User: The target is a YHS domain-containing protein from Alphaproteobacteria.

Target sequence: MNKATLAAAMLIGFASMGTAVPAVAAPVWAGLLGTEAAVGGYDSVSYFTGKPVVGDDRFTAQYKGASFKFANAANLAAFKADPDRYAPQYGGHCAWAAANNYRFAGDPKVWKIVDGKLYLNYNRDVQVKWERDIPGLVKKGDINWTTLGR

Starting nanobody: QVQLVESGGGLVQAGGSLRLSCAASGNISRYKEYGWYRQTPGSQRELVATIFLSGSSNAGNTNYVDSVKGRFTISGDNAKNTVYLQMSSLKPEDTAVYYCNLDQFYLGDRSTDSYWGQGTQVTVSS

The two are predicted to dock like this:
């Protein structure tokens, strides 16, 4: 590292659209700055009943560096007992993008349960692309996520 | 505000080769998927091959429909905003109008813009 870069006066954090510093990769998507609730604030357990709902600030758990919200105490307890079962695959990043070795945000309203696992996609158009070959793209995404998810 | 222009189609005998090109112009996104599709009269447009490209790299994930695996190769040149379809061992059933597609992705608002070229005819004689 160059000593000249240590002397630079920089605004901390938030206005630096022109900086060369890439966003730090996070295992769970929590917004561009990493400060938002996981899954867009949706209750990740509720997907497994087929009716996803927005979580409540009273019922939260930390998992892989992100805050998950739940609609009720029962869903919070279920998540705490088996978070890997109920957390979305790829940390709630787009499944299609993971298959293409890249991170896009997943949309909490664009989802599918496959083999008991929750997947999100970037939008409905991308969900259609992913649905063309779910087994093949899940296989690629799972392989790629061993590196992307770090 | 994006335009796609295909070229390289034509008439070729079975067993021959053609190389299709698709040049994109306008405001091209950092994150994109190019695709080649084909269509015969009376049928729906079908996917042939895709390549996902990000940043300035020409190395991207490719996908092919089974009927063209081993015979067709999709590749990209990000510096030229151009995608290619190298077609080899052509068969009469490959006869179709070939269309270039570009899907562009914008981080932040999760939108996709989709663009299509006018198509180029490929005719494979037996």
């Amino acid at each position: 590292m160059n000593k000249a870069t240590l002397a630079a006066a920089m605004l901390i954090g938030f206005a630096s659209m022109g900086t060369a510093v890439p966003a730090v990769a996070a295992p769970v998507w929590a917004g561009l700055l990493g400060t938002e609730a996981a899954v867009g604030g949706y209750d990740s357990v509720s997907y497994f009943t087929g009716k996803p709902v927005v979580g409540d600030d009273r019922f939260t758990a930390q998992y892989k560096g992100a805050s998950f919200k739940f609609a009720n105490a029962a869903n919070l307890a279920a998540f705490k007992a088996d978070p890997d079962r109920y957390a979305p695959q790829y940390g709630g990043h787009c499944a299609w993008a993971a298959a293409n070795n890249y991170r896009f945000a997943g949309d909490p309203k664009v989802w599918k349960i496959v083999d008991g696992k929750l997947y999100l996609n970037y939008n409905r158009d991308v969900q259609v692309k992913w649905e063309r070959d779910i087994p093949g793209l899940v296989k690629k995404g799972d392989i790629n996520w061993t590196t992307l998810g770090r | 505000q994006v335009q796609l222009v295909e070229s390289g189609g034509g008439l070729v005998q079975a067993g021959g080769s053609l190389r299709l090109s698709c040049a994109a112009s306008g405001n091209i996104s950092r994150y994109k998927e190019y695709g080649w599709y084909r269509q015969t009269p009376g049928s729906q447009r079908e996917l042939v091959a895709t390549i996902f490209l990000s940043g300035s790299s020409n190395a991207g994930n490719t996908n092919y429909v089974d009927s063209v695996k081993g015979r067709f190769t999709i590749s990209g040149d990000n510096a030229k905003n151009t995608v290619y379809l190298q077609m080899s061992s052509l068969k009469p059933e490959d006869t179709a109008v070939y269309y270039c597609n570009l899907d562009q992705f914008y981080l932040g608002d999760r939108s996709t813009d989709s663009y299509w070229g006018q198509g180029t005819q490929v005719t494979v004689s037996s």

Expert: Every structure and every effect on binding described here comes from computation, not from experiment.

User: Numbering each chain sequentially, is it correct that the nanobody with D103L and F105L outperforms the starting design?

Expert: Incorrect; it is predicted to underperform by far. The binder's Asp103 forms a salt bridge with target Lys129, while its Phe105, also in CDR3, nestles among target Trp96, Phe104, Tyr122, Val126 and Lys129. Two leucines remove both the charge and the ring, and no reliable pose emerges. Either loss could be responsible.

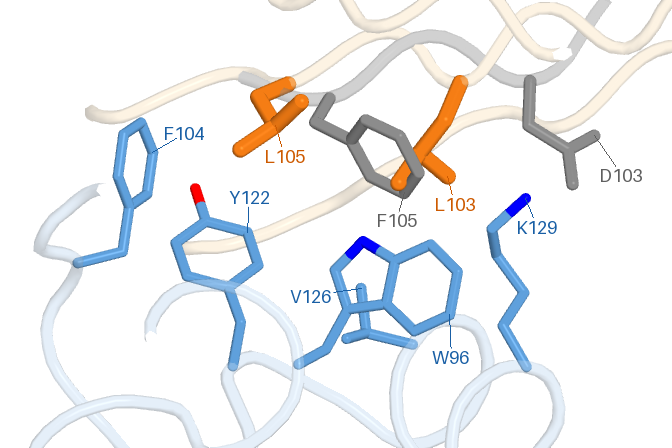
D103L and F105L near target Trp96, Phe104, Tyr122 and Lys129, with old side chains gray, new ones orange and target residues blue. Each close-up shows one of several predicted models, with close polar atoms joined by dashes; some don't hold up in repeat predictions, and the text doesn't count them.

User: Could you check whether Y31F with F105K gives the target a stronger partner?

Expert: No, a far weaker one in the prediction, with no dependable placement. Tyr31 in CDR1 rests against target Phe104 and loses only its hydroxyl. Lys105 would bring a positive charge into a largely aromatic patch beside target Lys129, which seems the harsher substitution, though the pair cannot show that.

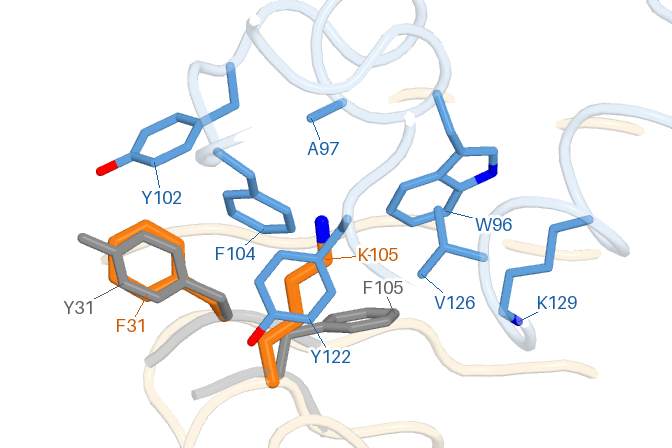
Y31F and F105K laid onto the earlier pose, near target Trp96, Phe104, Tyr122 and Lys129.

User: Is binding better after F105G and L107I, or not?

Expert: Not. Predicted binding is far worse, and the pose is uncertain. Glycine strips away the ring at 105 and makes the loop more flexible, while isoleucine reshapes the side chain that meets target Phe104.

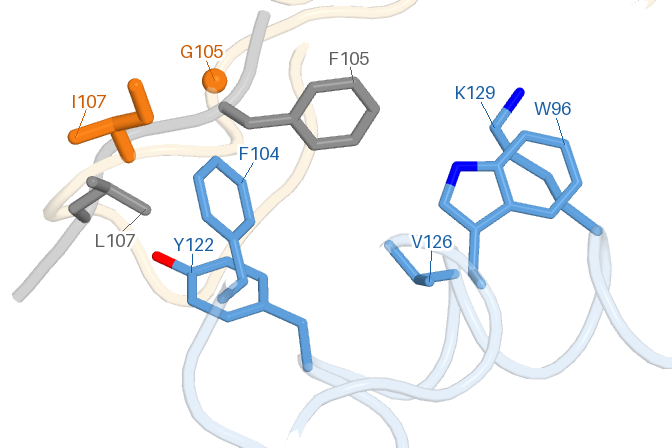
F105G and L107I beside target Trp96, Phe104 and Tyr122.

User: Does the Y106D and R110D variant outperform the running best?

Expert: It is predicted to fall far short, with no trustworthy pose. The binder's Tyr106 and Arg110 make backbone hydrogen bonds to target Tyr122 and Asn123, respectively. Arg110 also lies against target Tyr122 and pairs with target Asp107, so reversing its charge may turn attraction into repulsion. Asp106 could contribute too.

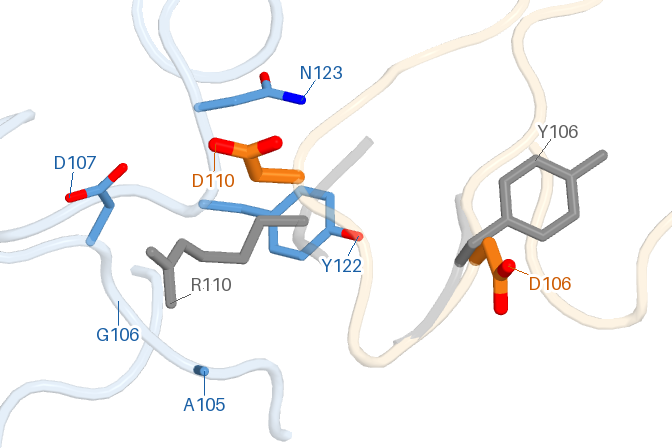
Y106D and R110D near target Asp107, Tyr122 and Asn123.

User: Would L107P give the target a stronger partner?

Expert: Yes, a far stronger one by prediction, and it becomes the running best. Like leucine, Pro107 touches target Phe104, but it adds a backbone-to-backbone hydrogen bond with target Ala105. Its ring may hold CDR3 in a shape suited to that bond.

Elsewhere, binder Leu47, Asn61 and Arg110 gain contact with target Arg132, Lys140 and Ala105, respectively. Binder Phe52 leaves target Phe104, and binder Asn63 loses its hydrogen bond to Lys140.

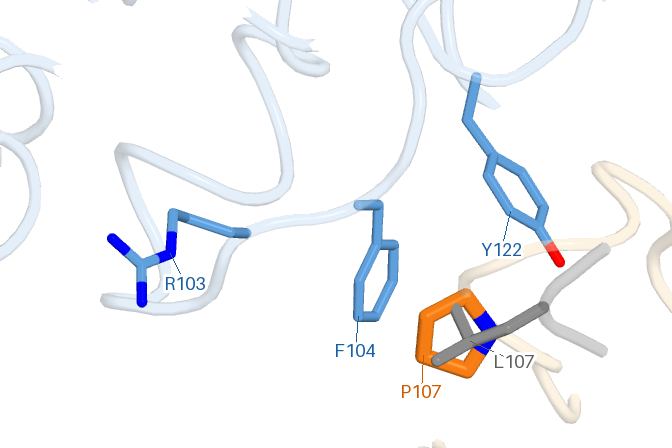
L107P beside target Arg103, Phe104 and Tyr122.

User: Is binding better after T50I and F52L?

Expert: No, it is computed to be far worse, and the binder finds no convincing position. In CDR2, Thr50 only grazes target Arg132, whereas Phe52 lies against target Trp96, Asn100 and Tyr102. Leucine may cover that aromatic surface poorly, but Ile50 could also be disruptive.

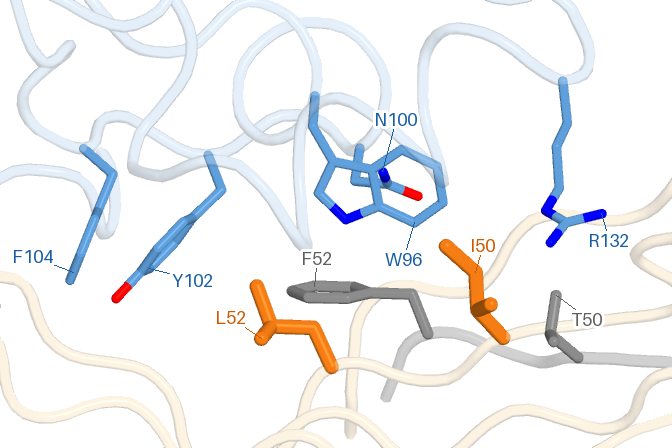
T50I and F52L near target Trp96, Asn100, Tyr102 and Arg132.

User: Is it correct that F52L with Y106N outperforms the running best?

Expert: Incorrect; it is predicted to underperform heavily. Leu52 reaches the same target residues as phenylalanine, and Asn106 keeps the backbone bond to target Tyr122. Binder Asn61 and Arg110 lose touch with target Lys140 and Ala105, but the contacts hardly explain so large a drop.

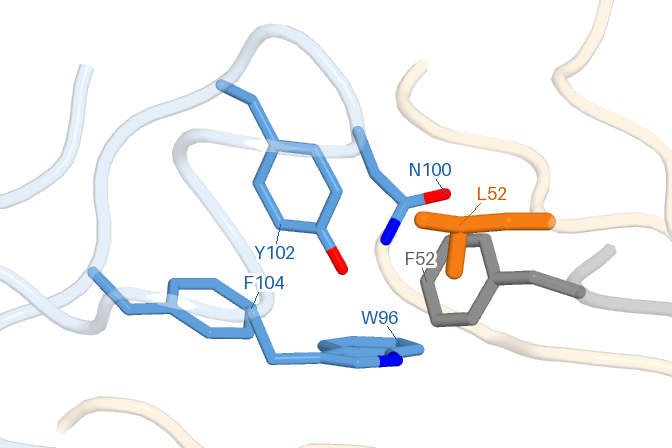
F52L among target Trp96, Asn100, Tyr102 and Phe104.

User: Could you check whether S111T with T112S makes a stronger partner?

Expert: No, a weaker one in the model. Position 111 keeps its backbone bond to target Tyr122, and 112 its hydrogen bond to target Asn123. However, binder Leu47, Phe105 and Arg110 lose contact with target Arg132, Phe104 and Ala105, respectively. Moving a methyl group between neighbours may subtly disturb the fit.

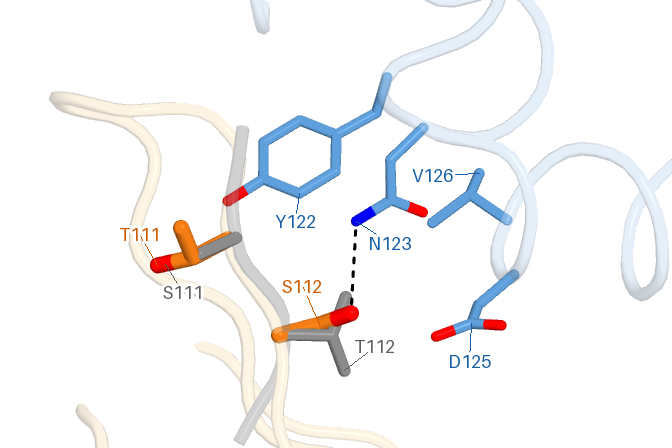
S111T and T112S near target Tyr122, Asn123, Asp125 and Val126.

User: Is binding better after S54A and S111I, or not?

Expert: Better, yes, as predicted, and both join the running best. Ala54 in CDR2 gives up serine's hydrogen bond to target Tyr102 but still rests against it. Ile111 preserves the backbone bond to target Tyr122. Binder Phe52 regains target Phe104, while Asn61 slips from target Lys140. Neither hydroxyl appears essential, though which substitution helps is unresolved.

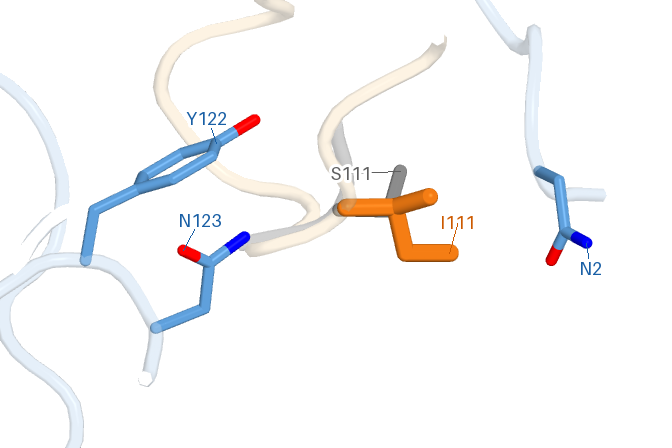
S111I near target Asn2, Tyr122 and Asn123, with the old binder laid onto the new pose.

User: Does Y106F with I111S outperform the running best?

Expert: It underperforms in the prediction. Both positions keep their backbone bonds to target Tyr122. Binder Phe105 gains contact with target Lys129, but binder Asp109 loses a hydrogen bond to Tyr122, which may contribute to the decline.

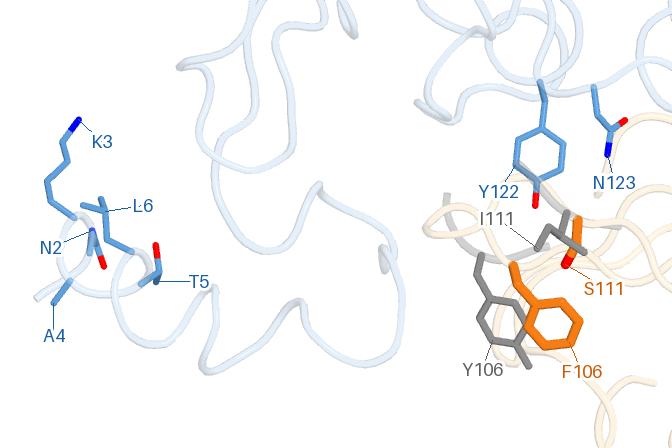
Y106F and I111S near target Asn2 to Leu6, Tyr122 and Asn123.

User: Do F52W and R110Y give the target a stronger partner?

Expert: No, the modelled partner is far weaker. Trp52 retains its predecessor's neighbours, and Tyr110 still meets target Ala105, Asp107, Tyr122 and Asn123. Yet the pose shifts: binder Pro107 loses its backbone bond to Ala105, and Asn61 trades packing against target Asn100 for Lys140. Added bulk at 52 or lost charge at 110 might be the cause.

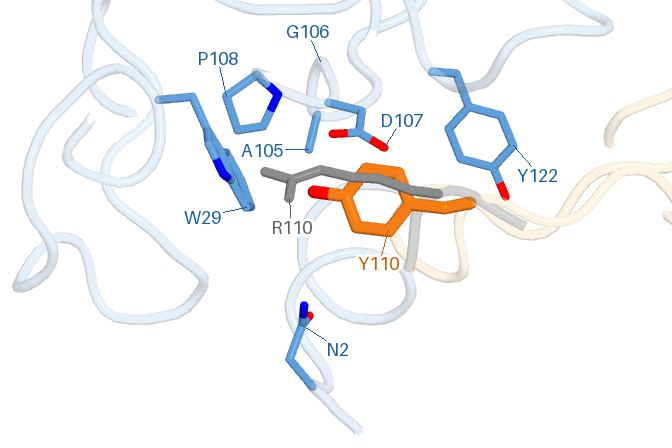
R110Y near target Trp29, Ala105, Asp107 and Tyr122.

User: Is binding better after Y106F alone?

Expert: No, predicted binding is worse. The backbone bond to target Tyr122 persists, and the contacts offer no explanation for the cost of removing the hydroxyl. This substitution could account for the earlier decline with I111S, so that round does not establish the value of Ile111.

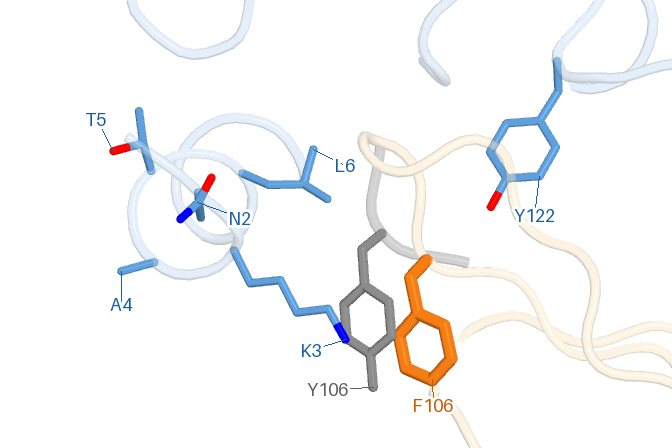
Y106F near target Asn2 to Leu6 and Tyr122.

User: Is it correct that Y106M with G108Q outperforms the running best?

Expert: Correct; it is predicted to do better, and both substitutions carry forward. Met106 keeps the backbone bond to target Tyr122. Gly108 brushes target Trp29, Leu32 and Ala105, while Gln108 lightly touches Ala20, Val21, Trp29 and Ala105. Binder Asn61 regains target Lys140, as Phe52 and Arg110 lose target Phe104 and Ala105. These exchanges do not clearly explain the gain, but position 106 evidently can do without a ring or hydroxyl in this pairing.

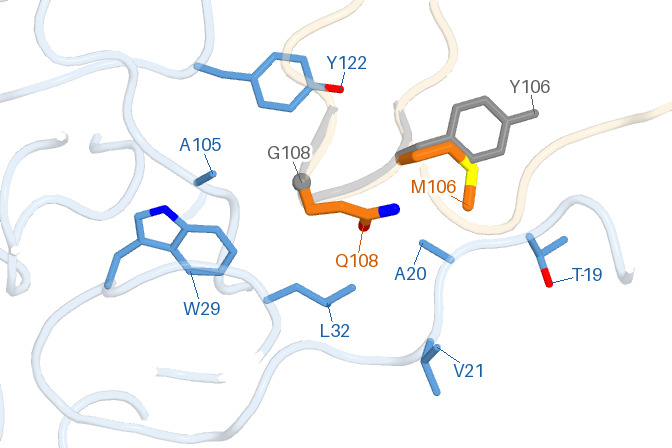
Y106M and G108Q near target Ala20, Val21, Trp29, Ala105 and Tyr122.

User: Could you check whether F105M with P107M makes a stronger partner?

Expert: No, a far weaker one is expected. Met105 keeps target Trp96 and Phe104 and reaches Lys129, but loses Tyr122 and Val126. Met107 touches Phe104 without proline's backbone bond to target Ala105. Binder Asp103 gains packing against Lys129, while Asp109 loses its bond to Tyr122. Flexible chains seem poor replacements for this pair of rings.

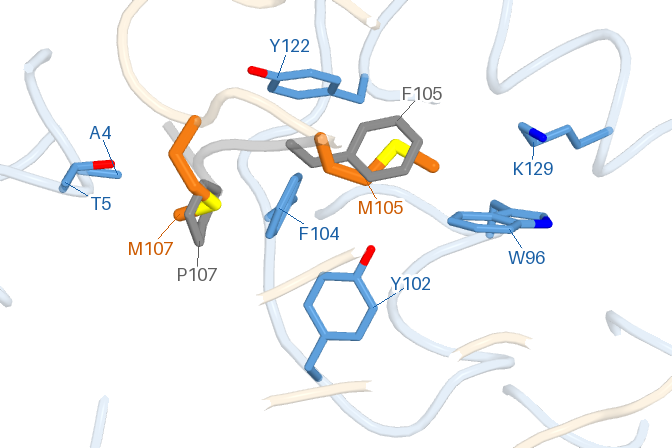
F105M and P107M near target Trp96, Phe104, Tyr122 and Lys129.

User: Is binding better after F52V and P107V, or not?

Expert: Not. It is far worse in the model. The shorter Val52 keeps target Trp96 and Asn100 but no longer reaches Tyr102. Val107 stays against target Phe104 but lacks the backbone bond to Ala105, suggesting that a nonpolar side chain alone cannot do proline's job.

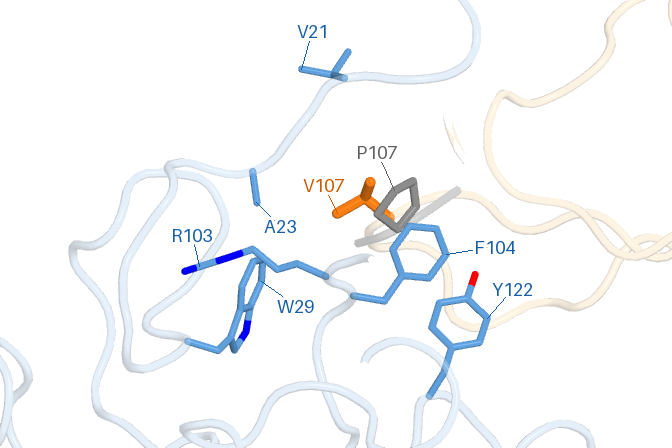
P107V near target Trp29, Arg103, Phe104 and Tyr122.

User: Does F105V outperform the running best?

Expert: It is predicted to underperform badly, with no credible pose. This lone substitution isolates position 105. Valine is nonpolar but probably too small to span target Trp96, Phe104, Tyr122 and Val126. A need for the broad ring would fit every replacement tried here.

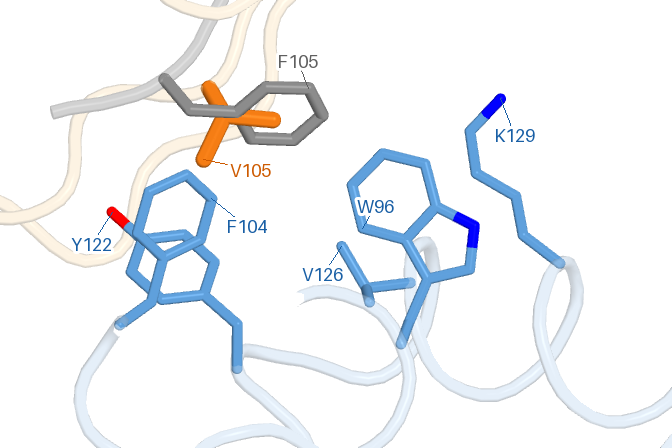
F105V among target Trp96, Phe104, Tyr122, Val126 and Lys129.

User: Would E33R with P107I give the target a stronger partner?

Expert: No, a far weaker one by prediction, without a settled pose. Glu33 in CDR1 lies against target Trp96 and forms a salt bridge with target Lys129, which arginine would probably repel. Ile107 also removes proline's constraint, so the blame cannot be divided.

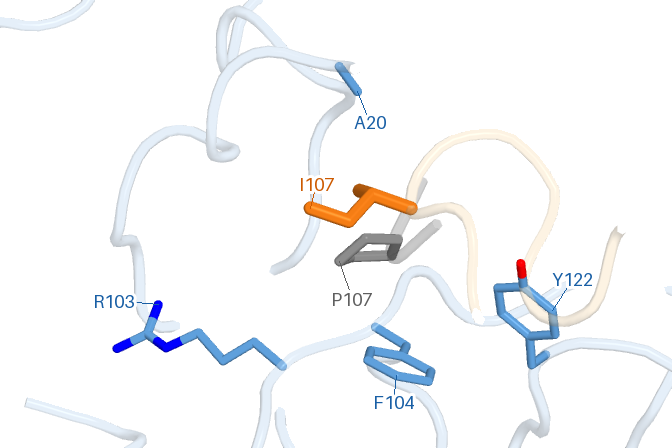
P107I laid onto the earlier pose, near target Ala20, Arg103, Phe104 and Tyr122.

User: Is binding better after F52V and A54D?

Expert: No, computed binding is far worse, and the placement is unreliable. Both binder positions contact target Tyr102. Valine shrinks one side chain, while aspartate puts a charge where a methyl group meets the ring. Either could spoil the fit.

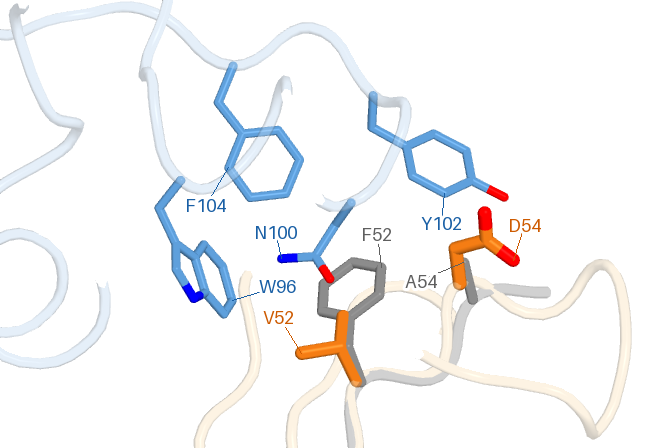
F52V and A54D laid onto the earlier pose, near target Trp96, Asn100, Tyr102 and Phe104.

User: Which design is best overall, and what does this target want from a binder?

Expert: The best carries S54A, Y106M, L107P, G108Q and S111I. It is predicted to bind far better than the start, with a confidently modelled interface.

Final sequence: QVQLVESGGGLVQAGGSLRLSCAASGNISRYKEYGWYRQTPGSQRELVATIFLAGSSNAGNTNYVDSVKGRFTISGDNAKNTVYLQMSSLKPEDTAVYYCNLDQFMPQDRITDSYWGQGTQVTVSS

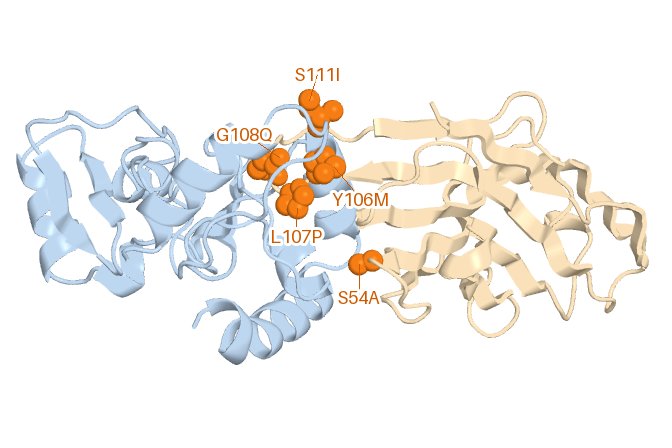
The final complex, with the target pale blue, the binder pale orange and side chains that differ from the start as orange spheres.

The predictions most clearly favor two binder residues: Phe105, spanning target Trp96, Phe104, Tyr122 and Val126, and Pro107, touching Phe104 and bonding to the backbone of Ala105. They also favor Phe52 against target Trp96, Asn100 and Tyr102, with a small, uncharged neighbour at 54, though these positions change only in pairs.

Around this core, the favored design keeps acidic Glu33 and Asp103 beside target Lys129, and Arg110 near target Asp107. Binder residues 106 and 109 to 112 hydrogen-bond to target Tyr122 and Asn123, often through the backbone, with Met106, Gln108 and Ile111 suiting this loop in combination. Framework Tyr37 and Leu47 meet target Arg132, and Asn61 meets target Ala99, Asn100 and Lys140.

The predictions argue against replacing Phe105 or Pro107 and, less directly, against resizing Phe52 or removing the charges at 33, 103 and 110.